The target is a YHS domain-containing protein from Paracoccus: MFDTRLKTLALAVLIALPLPALARDWALGGYDPVAYVTQNRAVAGRADVVTTWRGREYHFASEEHRALFEANPRAYTPGFDGLCVVALTEGRSEPGDPQQFLTIGQRVYFAGSASRKQTLASHPRELLMKAKAMWIKIKP

The starting design is a 75-residue minibinder: SALERLNRYLGMNDDELDDYLDLFDDPADFREALREMGGVRGRDLDDFVRFFAQYQEDRRRFAAAPLSELRRRRQ

Modelled complex:
């Protein structure tokens, strides 16, 4: 009967590993910031392809994407520091989901949920304009 | 200068303004945002939009140089 406790402890140790903590310091949850613009997709970056910009680690699916980012980081960072655009139009500072995005023009924008992404997609110009006007009130 | 007045109007330093201006695709969008915020008189509105148009041209020519560097180049 002691094997059951050992197996439970081993499983608990694996579950307790702080995999989310490793991603906490990663910008955009580790998603490749360039892929949103060049491929219109949320693509997970590799742990070994990384650059630091403005105190945050950005991870990339390829060395080519890292090079593009390093040449012009502002071109590939999400609008409004990755906040949910719809929440921002309502005066709230809420994180966006890196898998719920729209690339509008040449910039990626995040939403906090699939429902808020659909809202943004239905009125993108109007909601982005409201977000730009609200942004100055929220940004310190 | 228009940059100094814009920094003061928006309550932003150069780095914050860089990030904010990069959100706009063209001068018409920037003009609309300034109108939405209110408090900008007509001449200042035109000056700010003209500054933005030049800012976009300078960014294309100087490869995303920060506003502090662009400010020095304009002086």
């Amino acid at each position: 009967m002691f094997d059951t406790r050992l197996k439970t402890l081993a499983l608990a140790v694996l579950i307790a590993l702080p995999l989310p903590a490793l991603a906490r310091d990663w910008a955009l949850g580790g998603y490749d910031p360039v892929a949103y613009v060049t491929q219109n997709r949320a693509v997970a970056g590799r742990a070994d392809v990384v650059t630091t910009w403005r105190g945050r680690e950005y991870h990339f699916a390829s060395e080519e994407h890292r090079a593009l980012f390093e040449a012009n980081p502002r071109a590939y960072t999400p609008g409004f520091d990755g906040l949910c655009v719809v929440a921002l139009t309502e005066g709230r500072s809420e994180p966006g989901d890196p898998q719920q995005f729209l690339t509008i023009g040449q910039r990626v924008y995040f939403a906090g949920s699939a429902s808020r992404k659909q809202t943004l997609a239905s009125h993108p110009r109007e909601l982005l304009m409201k977000a730009k006007a609200m942004w100055i009130k929220i940004k310190p | 200068s228009a940059l100094e007045r814009l920094n003061r109007y928006l309550g932003m330093n150069d780095d914050e303004l860089d990030d904010y201006l990069d959100l706009f695709d063209d001068p018409a969008d920037f003009r609309e945002a300034l109108r939405e915020m209110g408090g900008v008189r007509g001449r200042d509105l035109d000056d700010f939009v003209r500054f933005f148009a030049q800012y976009q041209e300078d960014r294309r020519r100087f490869a995303a140089a920060p506003l502090s560097e662009l400010r020095r180049r304009r002086q």

The site on the target combines hydrophobic side chains (F80, M129, W135, I136) with many positive ones (R54, R74, R107, R125, K132, K139). The starting binder meets it mainly through helices 2 and 3, with further contacts from helices 1 and 4.

Every structure and outcome described here comes from a model's prediction, and none from an experiment. The variants form a ranked series: each trial makes one or two replacements in the running best binder and is compared with it.

## Trial 1: D19→R

Here's my read on D19→R: probably a large gain in predicted affinity. The aspartate in helix 2 forms salt bridges with target R54 and R74. The arginine instead pairs with target D81, lies against R54 and W135, and hydrogen-bonds to the backbone of P140. The pose shifts, and binder D18 and D22 take up the pairing with target R54. A long positive side chain seems to suit this basic site because it reaches an acidic partner. This variant becomes the running best.

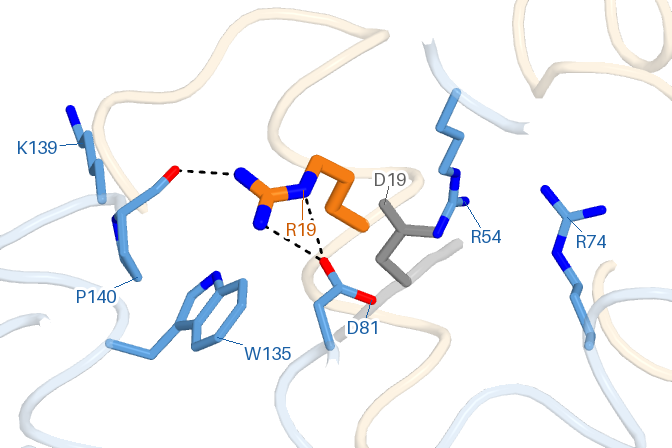
D19→R, with the old side chain gray, the new one orange, and target R54, R74, D81, W135, K139 and P140 blue. Each close-up shows one of several predicted models, with close polar atoms joined by dashes; the text follows the consensus of the predictions, so the two can differ.

## Trial 2: F24→E

In silico, F24→E should sharply lower affinity for the target. The ring, in the loop after helix 2, rests against target K132. Glutamate could in principle pair with that lysine, but the variant cannot be placed reliably, which suggests that covering the lysine's hydrocarbon stem matters more. F24 stays.

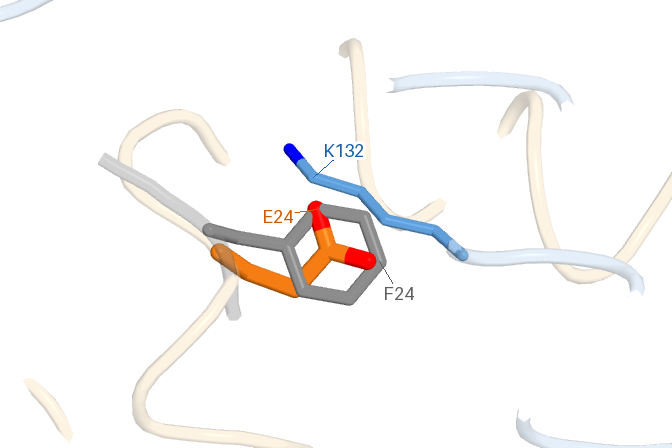
F24→E beside target K132.

## Trial 3: A65→W

With A65→W, the complex is predicted to hold about as before. The loop alanine only grazes target R74, while the tryptophan variant makes a backbone hydrogen bond to it. Such a bond needs no large ring, and the added bulk brings no evident benefit. A65 is kept.

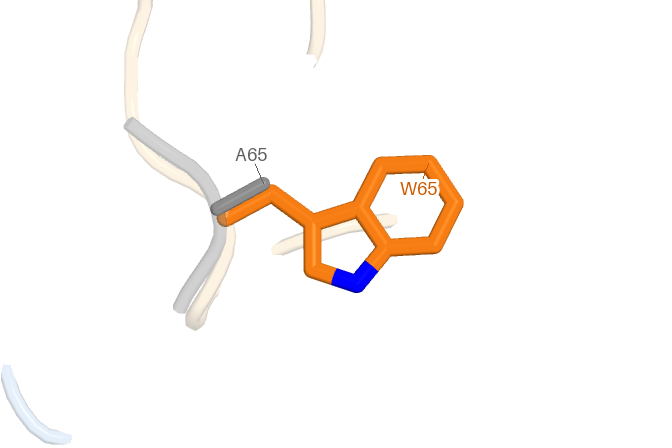
A65→W, with no target residue near enough to draw.

## Trial 4: E16→G and F24→V

Looking at E16→G with F24→V, the predicted binding verdict is strongly unfavorable. Binder E16 brushes target K139 and binder F24 leans on target K132, but the variant has no dependable pose. Glycine may loosen helix 2, and valine may be too short to replace the ring. Their effects cannot be separated, and neither is kept.

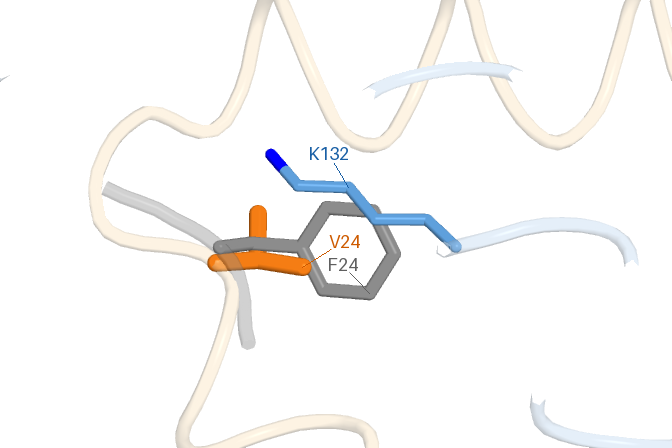
F24→V beside target K132.

## Trial 5: Y20→F

My read on Y20→F is a probable loss in computed affinity. Both rings sit against target W135 and I136 from helix 2, so the contacts do not explain the difference. The missing hydroxyl is a suspect, since Y20 hydrogen-bonds to the target K132 backbone in the starting design, but the running best lacks that bond. Tyrosine stays.

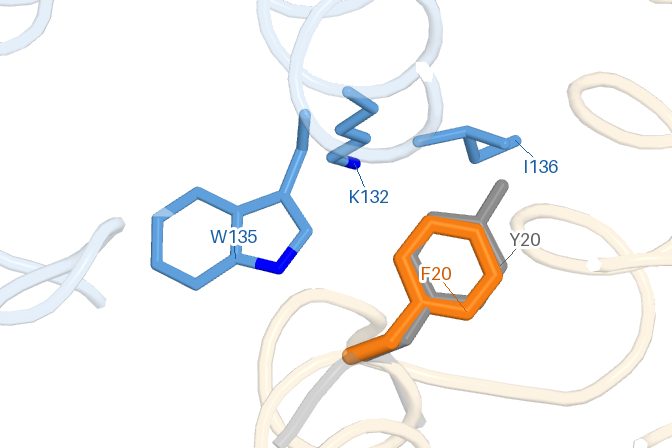
Y20→F among target K132, W135 and I136.

## Trial 6: D25→I and R59→Q

In silico, D25→I with R59→Q should lower affinity greatly. Loop residue 25 trades a salt bridge with target R107 for contact with A75 and Q106. In helix 4, glutamine hydrogen-bonds to target R74, where arginine brought two positive charges together. The binder adopts a different pose. Losing the salt bridge may outweigh relieving the repulsion, though neither replacement is tested alone. Both are dropped.

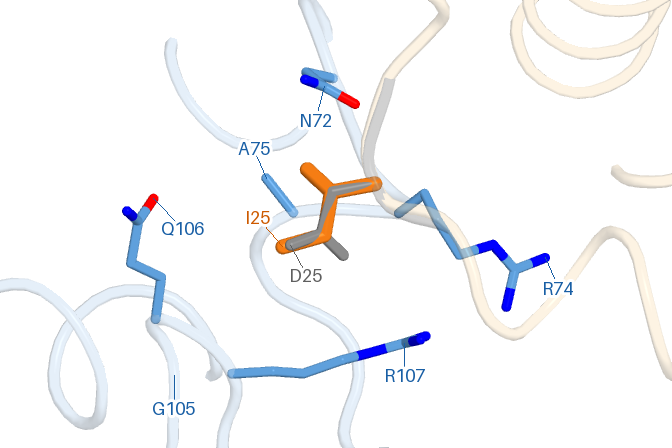
D25→I, with the old binder laid onto the new pose, near target A75, Q106 and R107.

## Trial 7: R19→V and R59→W

Owing to R19→V and R59→W, the modelled complex weakens greatly. No trustworthy arrangement emerges. Valine cannot reproduce the bonds from binder R19 to target D81 and P140, a plausible cause, although a bulky tryptophan beside target R74 may contribute. The running best is unchanged.

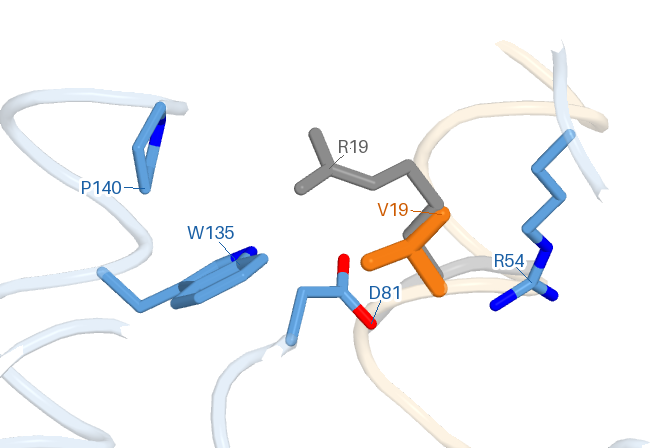
R19→V laid onto the earlier pose, with target R54, D81, W135 and P140.

## Trial 8: R19→G and R59→K

For R19→G with R59→K, the computed binding verdict is strongly unfavorable. Again the binder's placement is uncertain. Lysine preserves the charge near target R74, whereas glycine removes the whole side chain that reaches target D81 and W135. That points toward position 19 without isolating it. Both arginines remain.

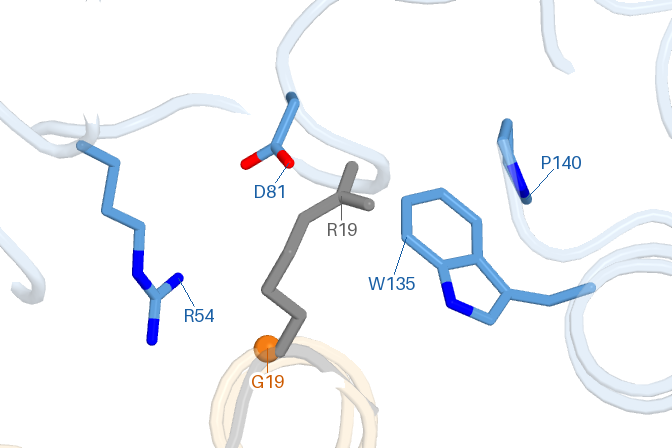
R19→G laid onto the earlier pose, with target R54, D81, W135 and P140.

## Trial 9: L23→G

Here's my read on L23→G: probably a large loss in predicted affinity. This helix 2 leucine nestles against target F80, K132 and W135, and without it the model finds no convincing fit. Glycine presumably leaves that nonpolar surface uncovered and may also fray the helix. L23 stays.

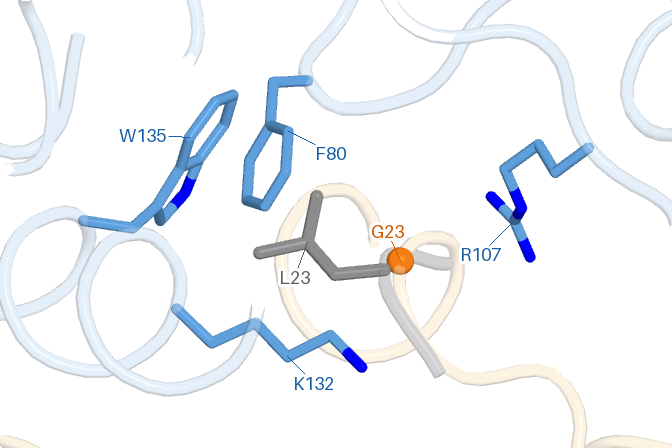
L23→G laid onto the earlier pose, with target F80, R107, K132 and W135.

## Trial 10: G38→L

In silico, G38→L should raise affinity for the target. The glycine in helix 3 makes no lasting contact, while leucine reaches target I136, which binder M37 gives up. Elsewhere, binder E16 settles against target K139, and hydrogen bonds involving backbone atoms join binder D18 to target R54 and binder Y20 to target K132. Better hydrophobic packing is a likely reason, perhaps aided by a steadier helix. L38 joins R19 in the running best.

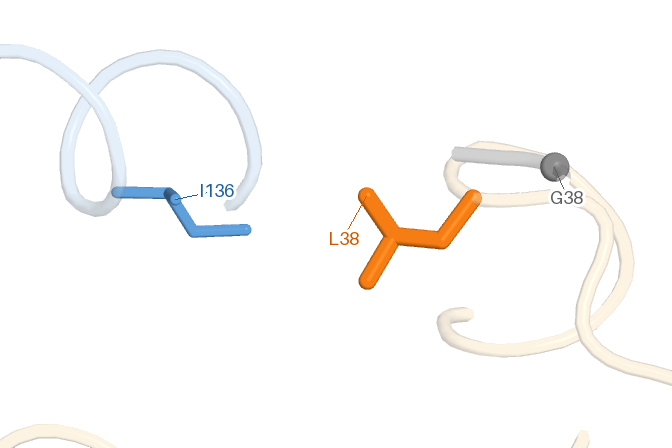
G38→L beside target I136.

## Trial 11: E16→Y

Owing to E16→Y, the complex is expected to weaken markedly. The helix 2 glutamate lies against target K139, but tyrosine finds no consistent partner and the binder sits differently. An acid may suit the lysine's surroundings better, although one contact hardly explains so large a change. E16 is kept.

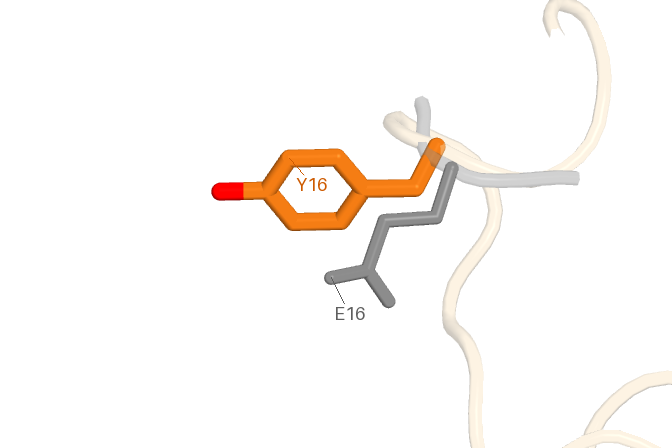
E16→Y, with the old binder laid onto the new pose and no target residue near enough to draw.

## Trial 12: R59→P

Looking at R59→P, the predicted binding verdict is neutral. Proline still touches target R74 and removes the like charge beside it. However, the pose shifts: binder A63 loses target N72 and R74, and binder D18 loses its backbone hydrogen bond to target R54. The relief and the losses may roughly cancel. The running best keeps R59.

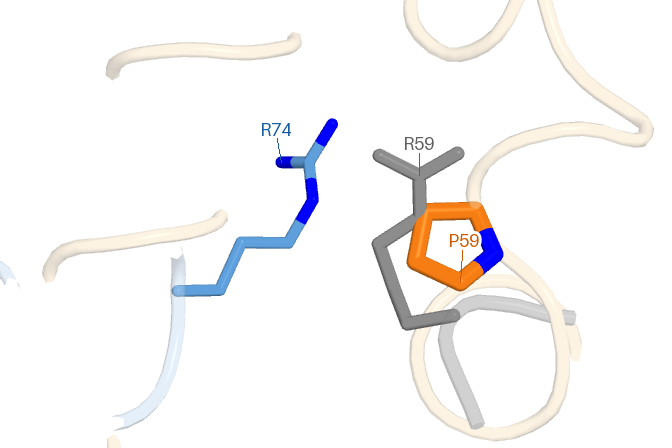
R59→P beside target R74.

## Trial 13: D22→S

I read D22→S as a probable large loss in modelled affinity. From helix 2, the aspartate forms salt bridges with both target R54 and R74, plus a backbone hydrogen bond to R107. The serine variant has no reliable pose, plausibly because a neutral side chain cannot balance two arginines. D22 stays.

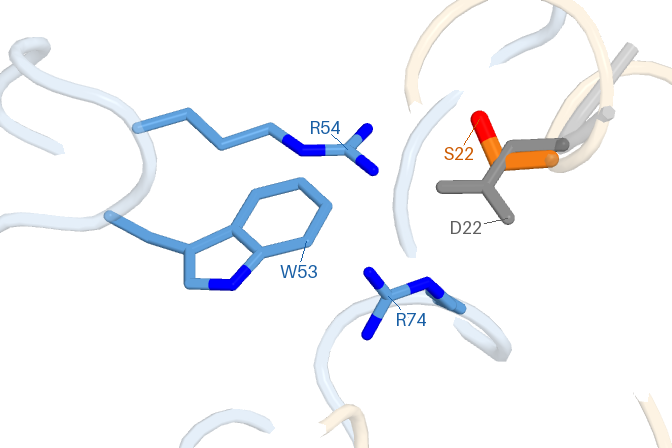
D22→S laid onto the earlier pose, with target W53, R54 and R74.

## Trial 14: R59→V and A63→P

In silico, R59→V with A63→P should raise affinity. Valine keeps contact with target R74 without the repelling charge. Proline retains the loop alanine's contact with target N72 and backbone hydrogen bond to R74, and may stiffen the loop in a useful shape. The gain comes despite binder E16 leaving target K139 and binder D18 losing its backbone bond to target R54. Neither replacement can be credited alone, and both enter the running best.

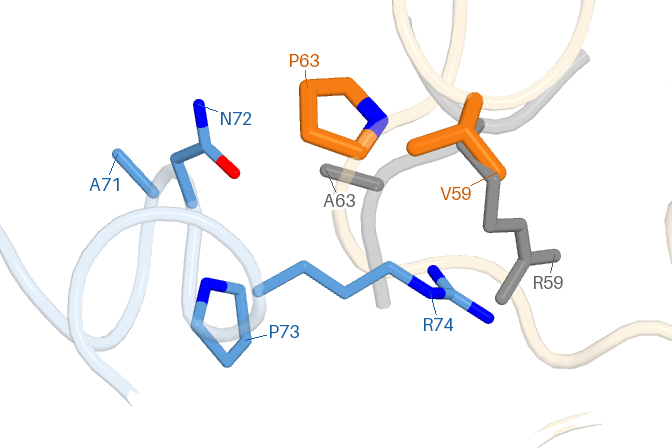
A63→P and R59→V with target A71, N72, P73 and R74.

## Trial 15: L3→E

After L3→E, the modelled complex stays about as stable as before. Neither residue at this helix 1 position makes sustained contact with the target, which probably explains why a new charge matters so little. L3 is retained.

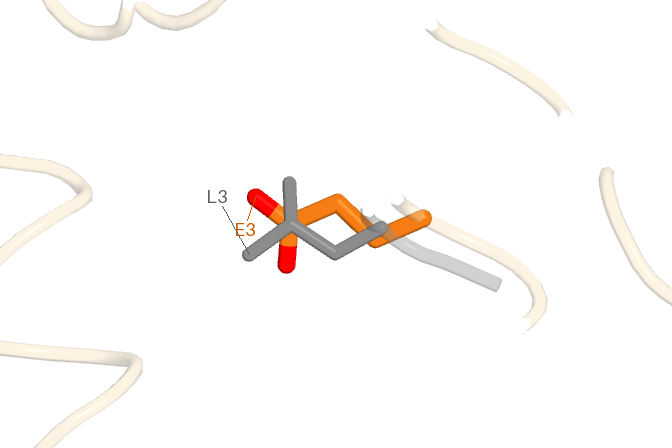
L3→E, with no target residue near enough to draw.

## Trial 16: A64→L

Looking at A64→L, the computed binding verdict is neutral. Both loop residues rest on target P73. The larger side chain finds no further partner, so extra hydrophobic bulk appears to add little. A64 stays.

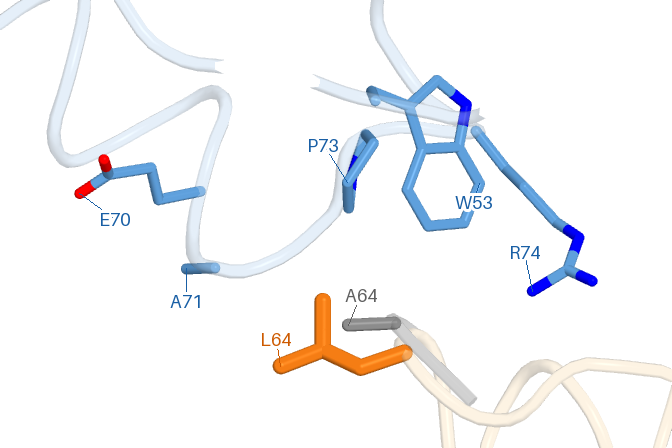
A64→L with target W53, E70, A71, P73 and R74.

## Trial 17: P63→L

Here's my read on P63→L: probably a large loss in predicted affinity. Proline touches target N72 and makes a backbone hydrogen bond to R74, whereas the leucine variant cannot be positioned with confidence. Since alanine made the same contacts, leucine's bulk may matter as well as the loss of proline's rigidity. P63 is kept.

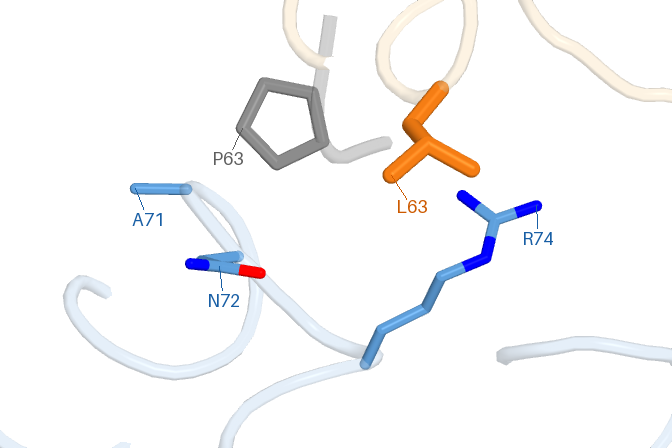
P63→L laid onto the earlier pose, with target A71, N72 and R74.

## Trial 18: A64→S

In silico, A64→S should not appreciably alter affinity. Serine lies against target P73 just as alanine and leucine do, suggesting that this contact depends little on size or polarity. The running best is unchanged.

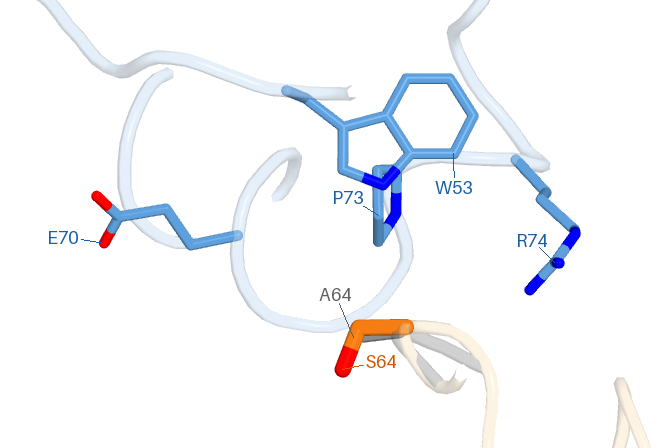
A64→S with target W53, E70, P73 and R74.

## The overall best and what the target favors

The best design carries D19→R, G38→L, R59→V and A63→P. It ranks far above the start, and its interface is predicted with confidence.

Its sequence is: SALERLNRYLGMNDDELDRYLDLFDDPADFREALREMLGVRGRDLDDFVRFFAQYQEDVRRFPAAPLSELRRRRQ

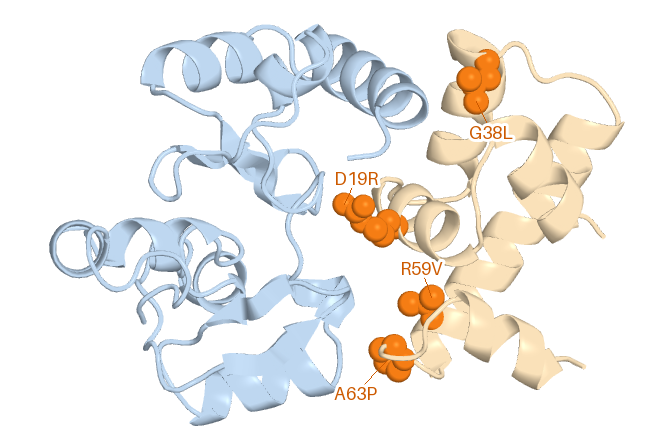
The final complex, with the target pale blue, the binder pale orange, and side chains that differ from the start as orange spheres.

The predictions favor a binder anchored by helix 2 and the following loop, with charges matched to individual partners. Arginine at 19 reaches target D81 and P140, while aspartate at 22 bridges target R54 and R74. An acid at 25, facing target R107, also seems useful, though that evidence comes from a paired replacement.

Beside these charges, they favor substantial hydrophobic side chains: leucine at 23 against target F80 and W135, phenylalanine at 24 along target K132, and tyrosine at 20 and leucine at 38 on target I136. Near target N72 and R74, the preferred combination is valine at 59 with proline at 63. Binder positions 3, 64 and 65 tolerate the replacements tried.

The predictions argue against cutting back the side chain at binder position 23 and probably 19, removing the acid at 22, putting an acid at 24, or dropping the hydroxyl at 20. Added bulk also needs the right place: leucine is favored at 38, but leucine at 63 and tyrosine at 16 are both predicted to weaken binding greatly.